# A nanobody interface with a NifU C-terminal domain-containing protein

Target sequence: MSETTTEKVDFDNMSVIQKINAVDKIIDEKIREFLHADGGDLDFIDLKETNGLTDIYISYVGACGSCASSGGTLTSIQRILNGQLETDNIRVYAV

Starting nanobody: QVQLVESGGGLVQPGRSLRLSCAASGYISRMSVMAWYRQAPGKQRELVASISRYGETEYADSVKGRFTISRDNGKNTVYLQMNSLKPEDTAVYYCNVYDRDYWGQGTQVTVSS

Co-folded model of the target and the binder:
């Protein structure tokens, strides 16, 4: 079996379109399921780059879910994105 | 799961134009990169064009200058304007969120004299 995932695209060197797609895919495949399980969701609002950092802006969907589940959720989303994309340069903000 | 419905295909003569539309049912993030693909008989599906929320586009070399992808930012709708059509553009055209594994039925474009 192939174990050669070491040729992954380097997130920090991706184009803006590639970065948007990479983040969007992880949100859809890894992150929304946790929110859906609690009756919530999120909206991917914006991606901005500054000096090698990638700032991700999201908005929570669902009134009570965003209040109760958002305490550790933002930190978890940031951790998942950095981990999956093998970078330390992603910051996540709720707007 | 999102369903994507392609429309606007047909039989046209070389040199003519067609405009394809893609409507999504279900949720697609406003930030999603949307794309058009095509698959001719006996060939692999290939990326034709992609567009970000900000209007940044990429095109396959074979369609640059002839095809234009666009999107309606207020709707989950994506378009492909295909000008100066050639017989080699004959294929089933699909839209999708970029790099996703689910596919609709597509819309057939046939260019023949």
């Amino acid at each position: 079996m192939s174990e050669t995932t070491t040729e992954k695209v380097d997130f920090d060197n991706m184009s803006v379109i590639q970065k948007i797609n990479a983040v969007d895919k992880i949100i859809d495949e890894k992150i929304r399921e946790f929110l859906h399980a609690d009756g919530g969701d999120l909206d991917f609002i914006d991606l901005k780059e500054t000096n090698g950092l990638t700032d991700i802006y999201i908005s929570y969907v669902g009134a009570c879910g965003s209040c109760a589940s958002s305490g550790g959720t933002l930190t978890s989303i940031q951790r998942i994105l950095n981990g999956q994309l093998e970078t330390d340069n992603i910051r996540v903000y709720a707007v | 799961q999102v369903q994507l419905v392609e429309s606007g295909g047909g039989l046209v003569q070389p040199g003519r134009s067609l405009r394809l539309s893609c409507a999504a049912s279900g949720y697609i993030s406003r930030m999603s990169v949307m794309a058009w693909y095509r698959q001719a008989p006996g060939k692999q599906r290939e990326l034709v064009a992609s567009i970000s929320r900000y209007g940044e586009t990429e095109y396959a070399d074979s369609v640059k200058g002839r095809f234009t992808i666009s999107r309606d930012n207020g709707k989950n709708t994506v378009y492909l304007q295909m000008n100066s059509l050639k017989p080699e553009d004959t294929a089933v055209y699909y839209c999708n969120v970029y790099d996703r594994d689910y596919w609709g039925q597509g819309t057939q474009v046939t260019v023949s004299s």

The target was a NIF system FeS cluster assembly NifU C-terminal domain-containing protein from Campylobacterales, possibly a single domain of it. The site comprised loop residue S15, a helical face from V16 to R32, and a strand from D43 to L47.

All structures and outcomes were computed, so they may differ from real binding. Each trial was compared with the reference, the best design up to that point. Swap positions refer to the binder, numbered sequentially rather than by an antibody scheme.

## CDR1 and CDR3 along the helix and strand

Trial 1 swapped S to A at position 29, V to I at 33 and R to N at 100. The reference was predicted to remain the better binder. The variant could not be placed reliably. Binder R100 had formed salt bridges with target D24 and D28, which neutral asparagine cannot do, though the other swaps may have contributed.

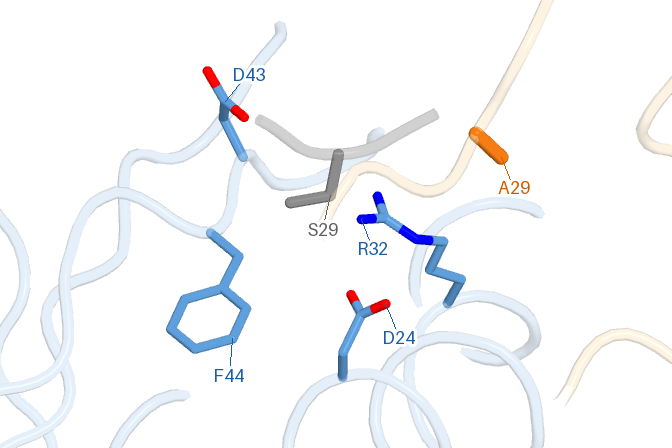
S to A at position 29, overlaid on the reference pose near target D24, R32, D43 and F44, with the old side chain gray, the new one orange and target residues blue. Throughout, dashed lines are the polar contacts of just the one model drawn; the text follows the consensus of the predictions, so the two can differ.

Trial 2 swapped R to F at position 30, Y to A at 98 and D to E at 99. The modelled complex showed impaired binding. Its geometry was uncertain, but phenylalanine could not have kept binder R30's salt bridge with target D43, and alanine offered less surface to target N21.

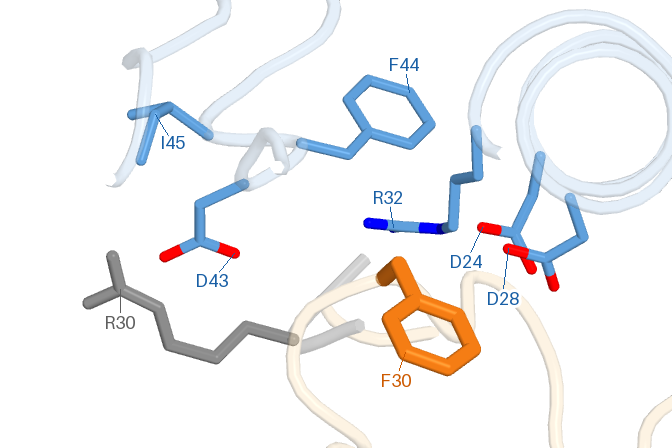
R to F at position 30, overlaid on the reference pose near target R32, D43 and F44.

Trial 3 swapped R to S at position 30, M to I at 31 and E to D at 56. The variant was expected to lose affinity. No dependable pose emerged. Binder M31 had nestled against target I20 and F44 through L47, a surface that branched isoleucine may fit less well. The charge facing target D43 was also removed.

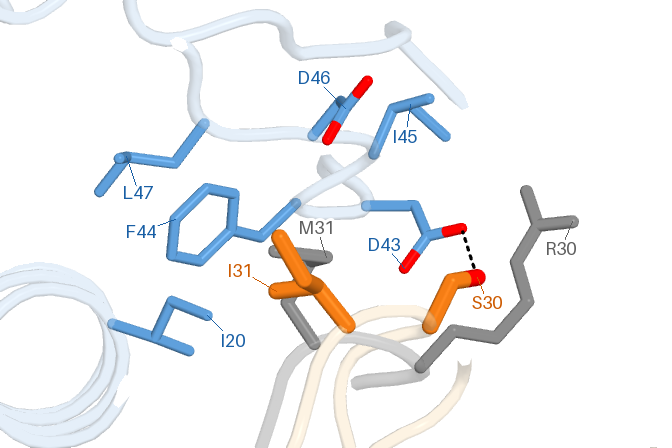
M to I at position 31 and R to S at 30, with target I20 and D43 through L47.

Trial 4 swapped R to S at position 30, D to H at 99 and D to K at 101. These changes loosened predicted binding. The pose was unresolved. Binder R30 and D99 had paired with target D43 and K25, respectively, and both charges were removed; binder D101 had no lasting contact.

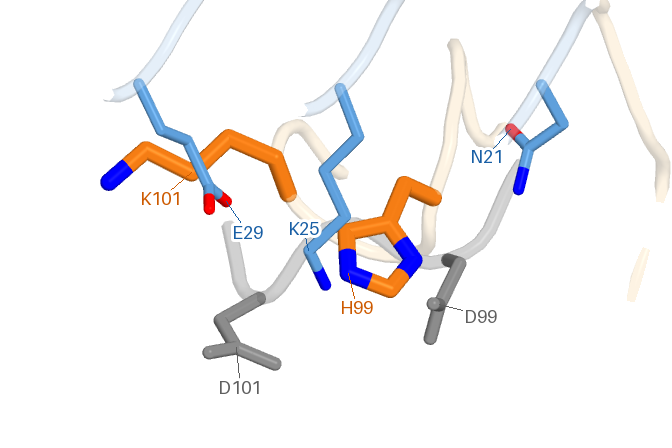
D to H at position 99 and D to K at 101, overlaid on the reference pose near target N21, K25 and E29.

Trial 5 swapped S to L at position 29, S to N at 32 and E to F at 58. The model suggested diminished binding. It gave no trustworthy placement. Both binder serines had lain near target D24, with S32 hydrogen-bonded to it, so larger side chains may have crowded that spot.

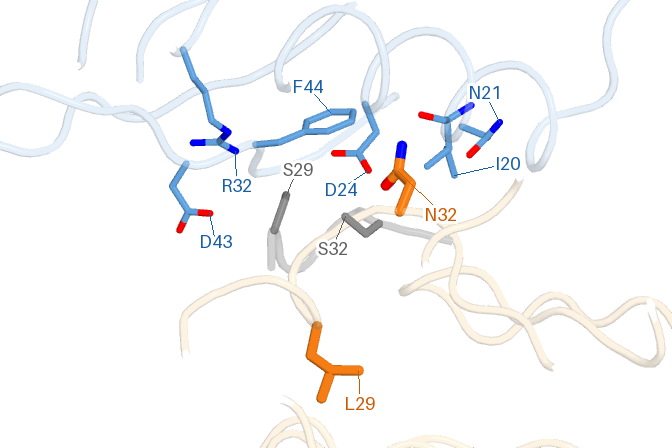
S to N at position 32 and S to L at 29, overlaid on the reference pose near target I20, D24 and F44.

Trial 6 swapped S to T at position 29. The variant was predicted to roughly match the reference. Where serine had only grazed the target, threonine hydrogen-bonded to D24 and rested against F44, consistent with its hydroxyl and added methyl group. Binder S52 gained contact with target I17, and binder Y102 with target D28, but binder Y27 lost its hydrogen bond to target D43. The swap was not retained.

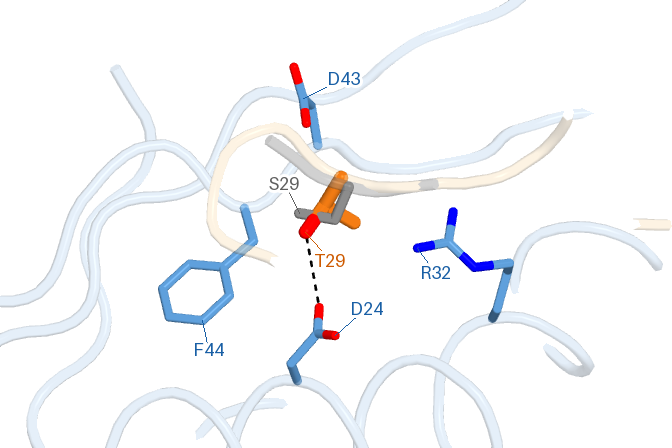
S to T at position 29, with target D24, R32, D43 and F44.

Trial 7 swapped Y to M at position 27, V to N at 33 and R to H at 100. Computed binding was impaired. No pose was convincing. The swaps removed a ring against target R32, put a polar group in place of valine beside target N21, and left a shorter, largely neutral residue for target D24 and D28.

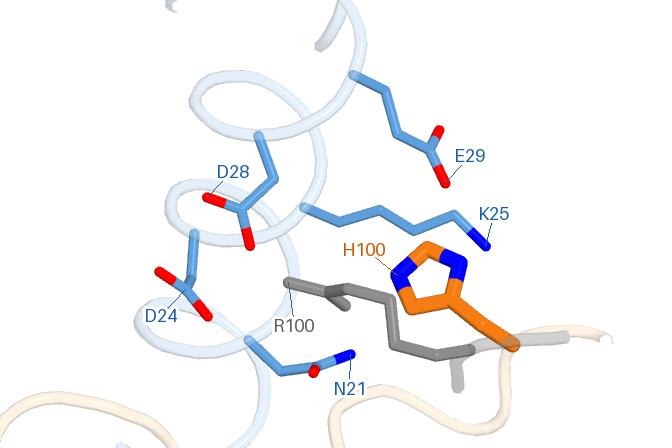
R to H at position 100, overlaid on the reference pose near target D24, K25 and D28.

Trial 8 swapped S to E at position 29, R to K at 30 and D to L at 99. Predicted affinity fell. The arrangement was uncertain. Lysine preserved the charge at binder position 30, but glutamate may have been repelled by target D24 and D43, and leucine could not pair with target K25.

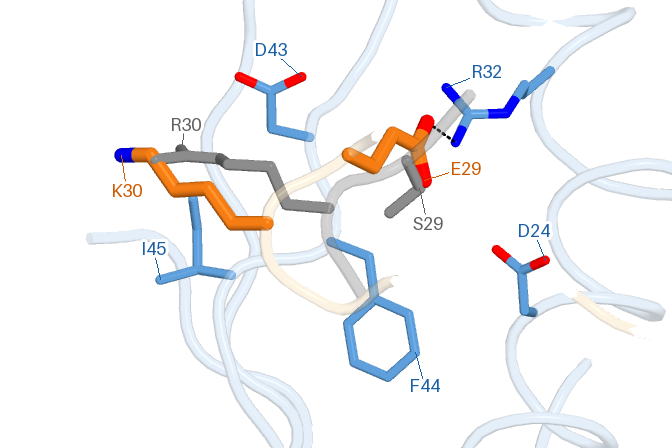
S to E at position 29 and R to K at 30, with target D24, R32 and D43.

## CDR2 and its neighbouring loops

Trial 9 swapped M to F at position 31, S to I at 52 and D to Q at 99. Together they loosened modelled binding. The complex could not be resolved. A rigid ring may have fitted poorly where methionine met the target strand, although added bulk near target I17 or the lost charge opposite target K25 could also have mattered.

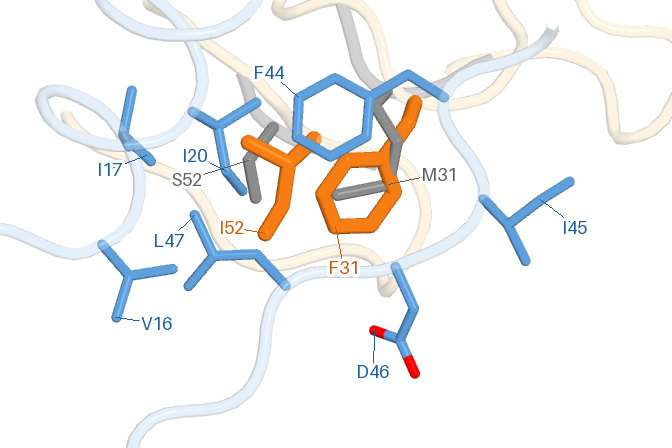
M to F at position 31 and S to I at 52, with target I17, I20 and F44 through L47.

Trial 10 swapped S to D at position 52, Y to F at 98 and D to Y at 99. According to the model, binding likely weakened. Placement was unreliable. Phenylalanine kept the ring that had met target N21, but the other swaps put a charge near hydrophobic target I17 and removed one opposite target K25.

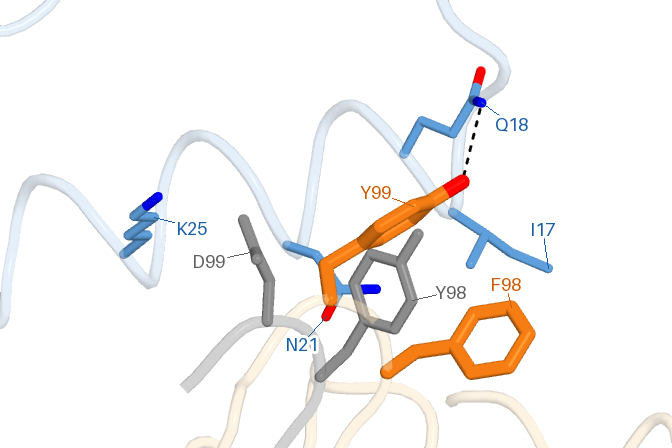
D to Y at position 99 and Y to F at 98, with target I17, Q18, N21 and K25.

Trial 11 swapped Y to L at position 27, D to T at 99 and R to Y at 100. The reference was expected to bind better. The variant found no clear pose. It lacked the binder charges that had engaged target D24, K25 and D28, as well as the ring against target R32.

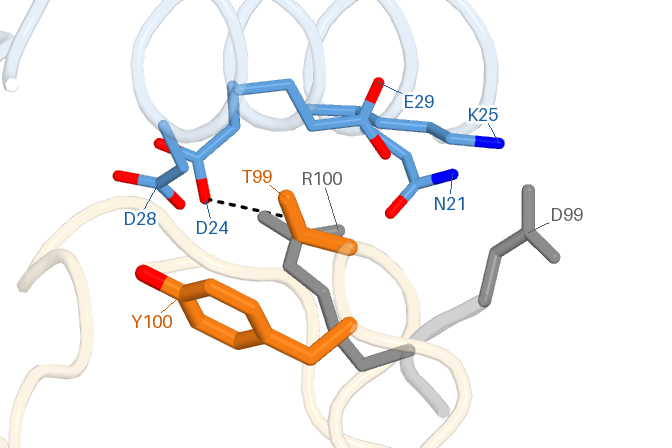
R to Y at position 100 and D to T at 99, with target D24, K25 and D28.

Trial 12 swapped Y to K at position 27, S to D at 52 and Y to H at 98. The predicted complex showed poorer binding. Its contacts could not be established. Lysine near positively charged target R32, or aspartate near target I17, may have been unfavorable.

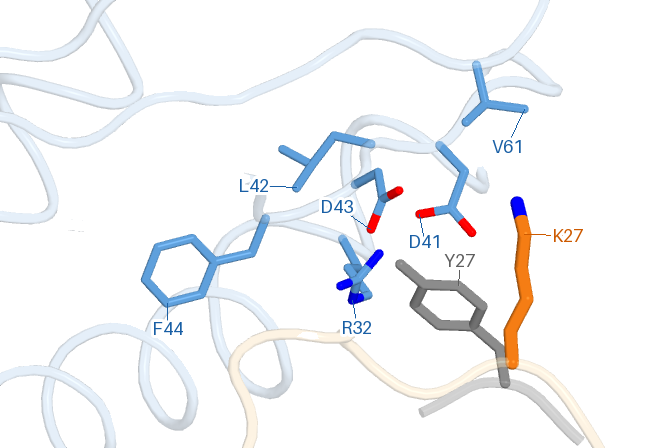
Y to K at position 27, overlaid on the reference pose near target R32, D43 and F44.

Trial 13 swapped S to V at position 29, Y to W at 54 and D to F at 99. The variant lost computed affinity. No pose was secure. The swaps removed the hydroxyl near target D24, the tyrosine that hydrogen-bonded to target D46 and the charge paired with target K25.

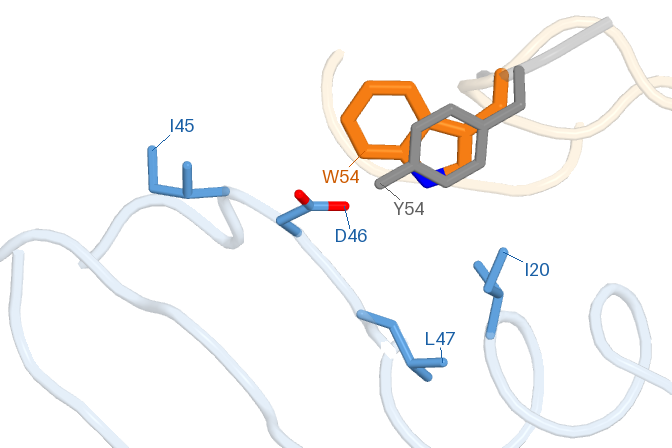
Y to W at position 54, overlaid on the reference pose near target I45, D46 and L47.

Trial 14 swapped R to Q at position 30, Y to F at 54 and D to Y at 99. These changes loosened predicted binding. The geometry was again doubtful. The new side chains could not reproduce the salt bridges with target D43 and K25 or the hydrogen bond to target D46.

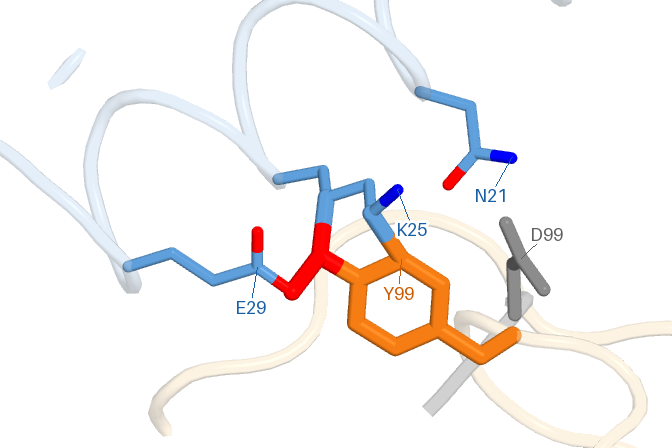
D to Y at position 99, with target N21, K25 and E29.

Trial 15 swapped S to L at position 50, Y to R at 54 and Y to A at 98. The model indicated greatly enhanced binding, and the variant became the reference. In place of tyrosine's hydrogen bond, binder R54 formed a salt bridge with target D46 and a hydrogen bond to the target L47 backbone. Binder L50 only brushed target I17, and binder A98 kept little contact with target N21.

Elsewhere, binder S29, S52 and E56 gained contacts with target D24, I17 and V16, respectively, while binder D99 lost its salt bridge with target K25. Arginine's charge and reach offered a plausible explanation for the gain, but no swap was isolated, and the same alanine had appeared in trial 2.

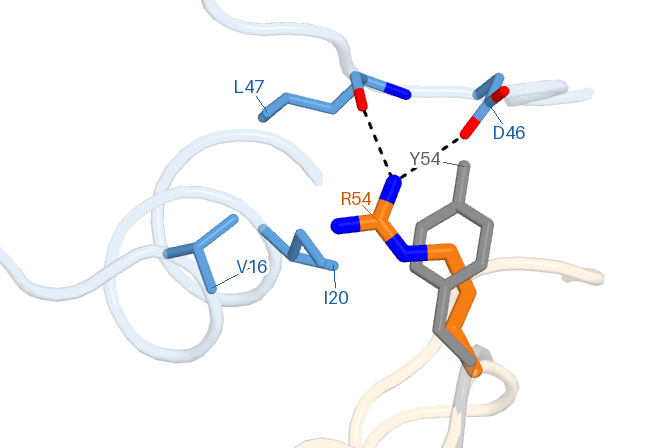
Y to R at position 54, with target V16, I20, D46 and L47.

## The acidic patch on the helix

Trial 16 swapped R to Y at position 100. The reference was predicted to be by far the better binder. Arginine had bridged target D24 and D28 while lying against target K25; with tyrosine, no reliable pose remained. This single swap suggested that the long, positive side chain anchored the complex, consistent with trials 1, 7 and 11.

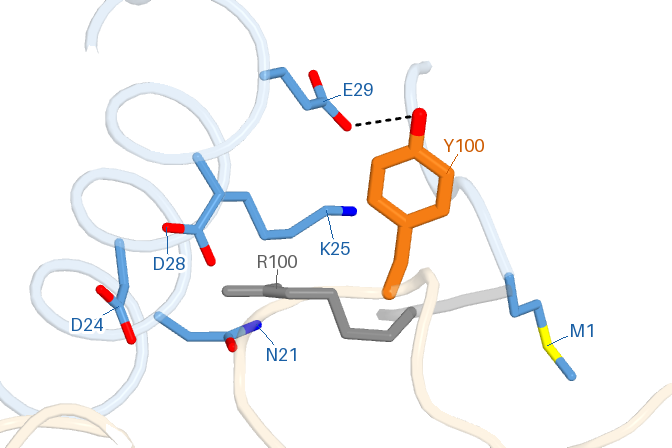
R to Y at position 100, with target D24, K25 and D28.

## The hydrophobic end of the helix and the interface rim

Trial 17 swapped E to L at position 56. Modelled binding improved, and the variant became the reference. Both side chains lay against target V16 and I17, so the contacts alone did not explain the gain. Leucine may have suited this nonpolar surface better than a charged residue.

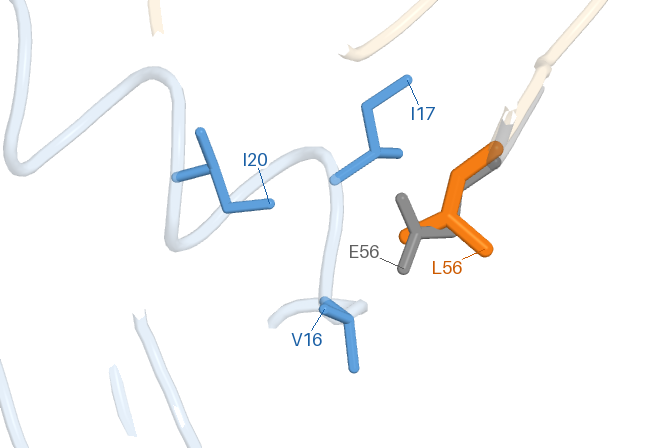
E to L at position 56, with target V16, I17 and I20.

Trial 18 swapped Y to F at position 27, R to S at 53 and L to E at 56. The variant was predicted to gain affinity and became the reference. Binder F27 settled against target R32, which tyrosine had by then only skimmed. Neither residue at binder position 53 made a stable contact, and the restored glutamate still met target V16 and I17. Since leucine had helped on its own, the gain probably came from position 27, position 53 or the combination, rather than from the reversal.

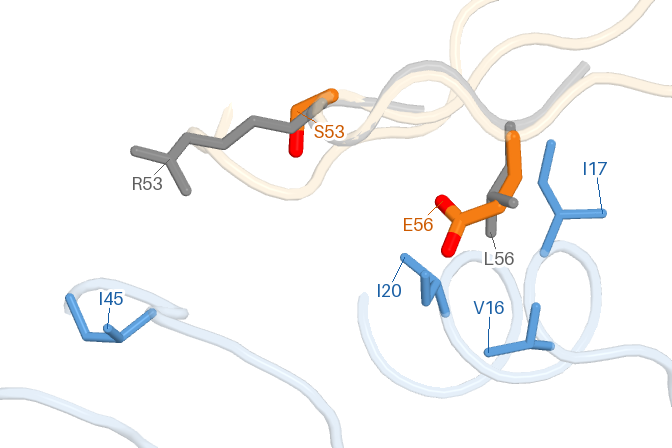
L to E at position 56 and R to S at 53, with target V16, I17, I20 and I45.

## The complete interface

The design from trial 18 was the best overall, with a confidently modelled interface and far better predicted binding than the start. It carried Y to F at position 27, S to L at 50, R to S at 53, Y to R at 54 and Y to A at 98.

Final nanobody: QVQLVESGGGLVQPGRSLRLSCAASGFISRMSVMAWYRQAPGKQRELVALISSRGETEYADSVKGRFTISRDNGKNTVYLQMNSLKPEDTAVYYCNVADRDYWGQGTQVTVSS

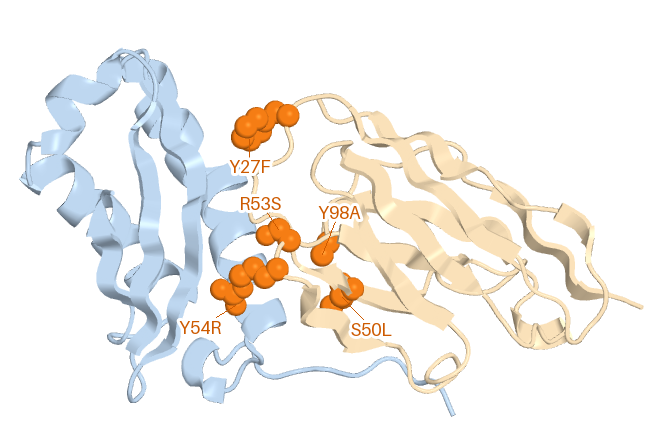
The final complex, with the target pale blue, the binder pale orange and side chains that differ from the start as orange spheres.

The predictions favored long, positive binder side chains at two acidic sites: R100 at target D24 and D28, and R54 at target D46. Only position 100 was tested alone. Between them, binder M31 covered target I20 and the strand, while the small hydroxyl side chains of binder S29 and S32 bonded to target D24. Threonine was tolerated at position 29.

Binder V33, S52, E56 and E58 covered the target surface around I17, where leucine at 56 was also favorable. An aromatic ring at binder position 27 suited target R32, and binder D99 engaged target N21 and K25.

The clearest change to avoid was replacing binder R100. Variants that altered binder R30, M31, S32, V33 or D99, or put charge or large hydrophobic groups at 29 or 52, also had weaker predicted binding, although those swaps always came in groups and remain individually unproven.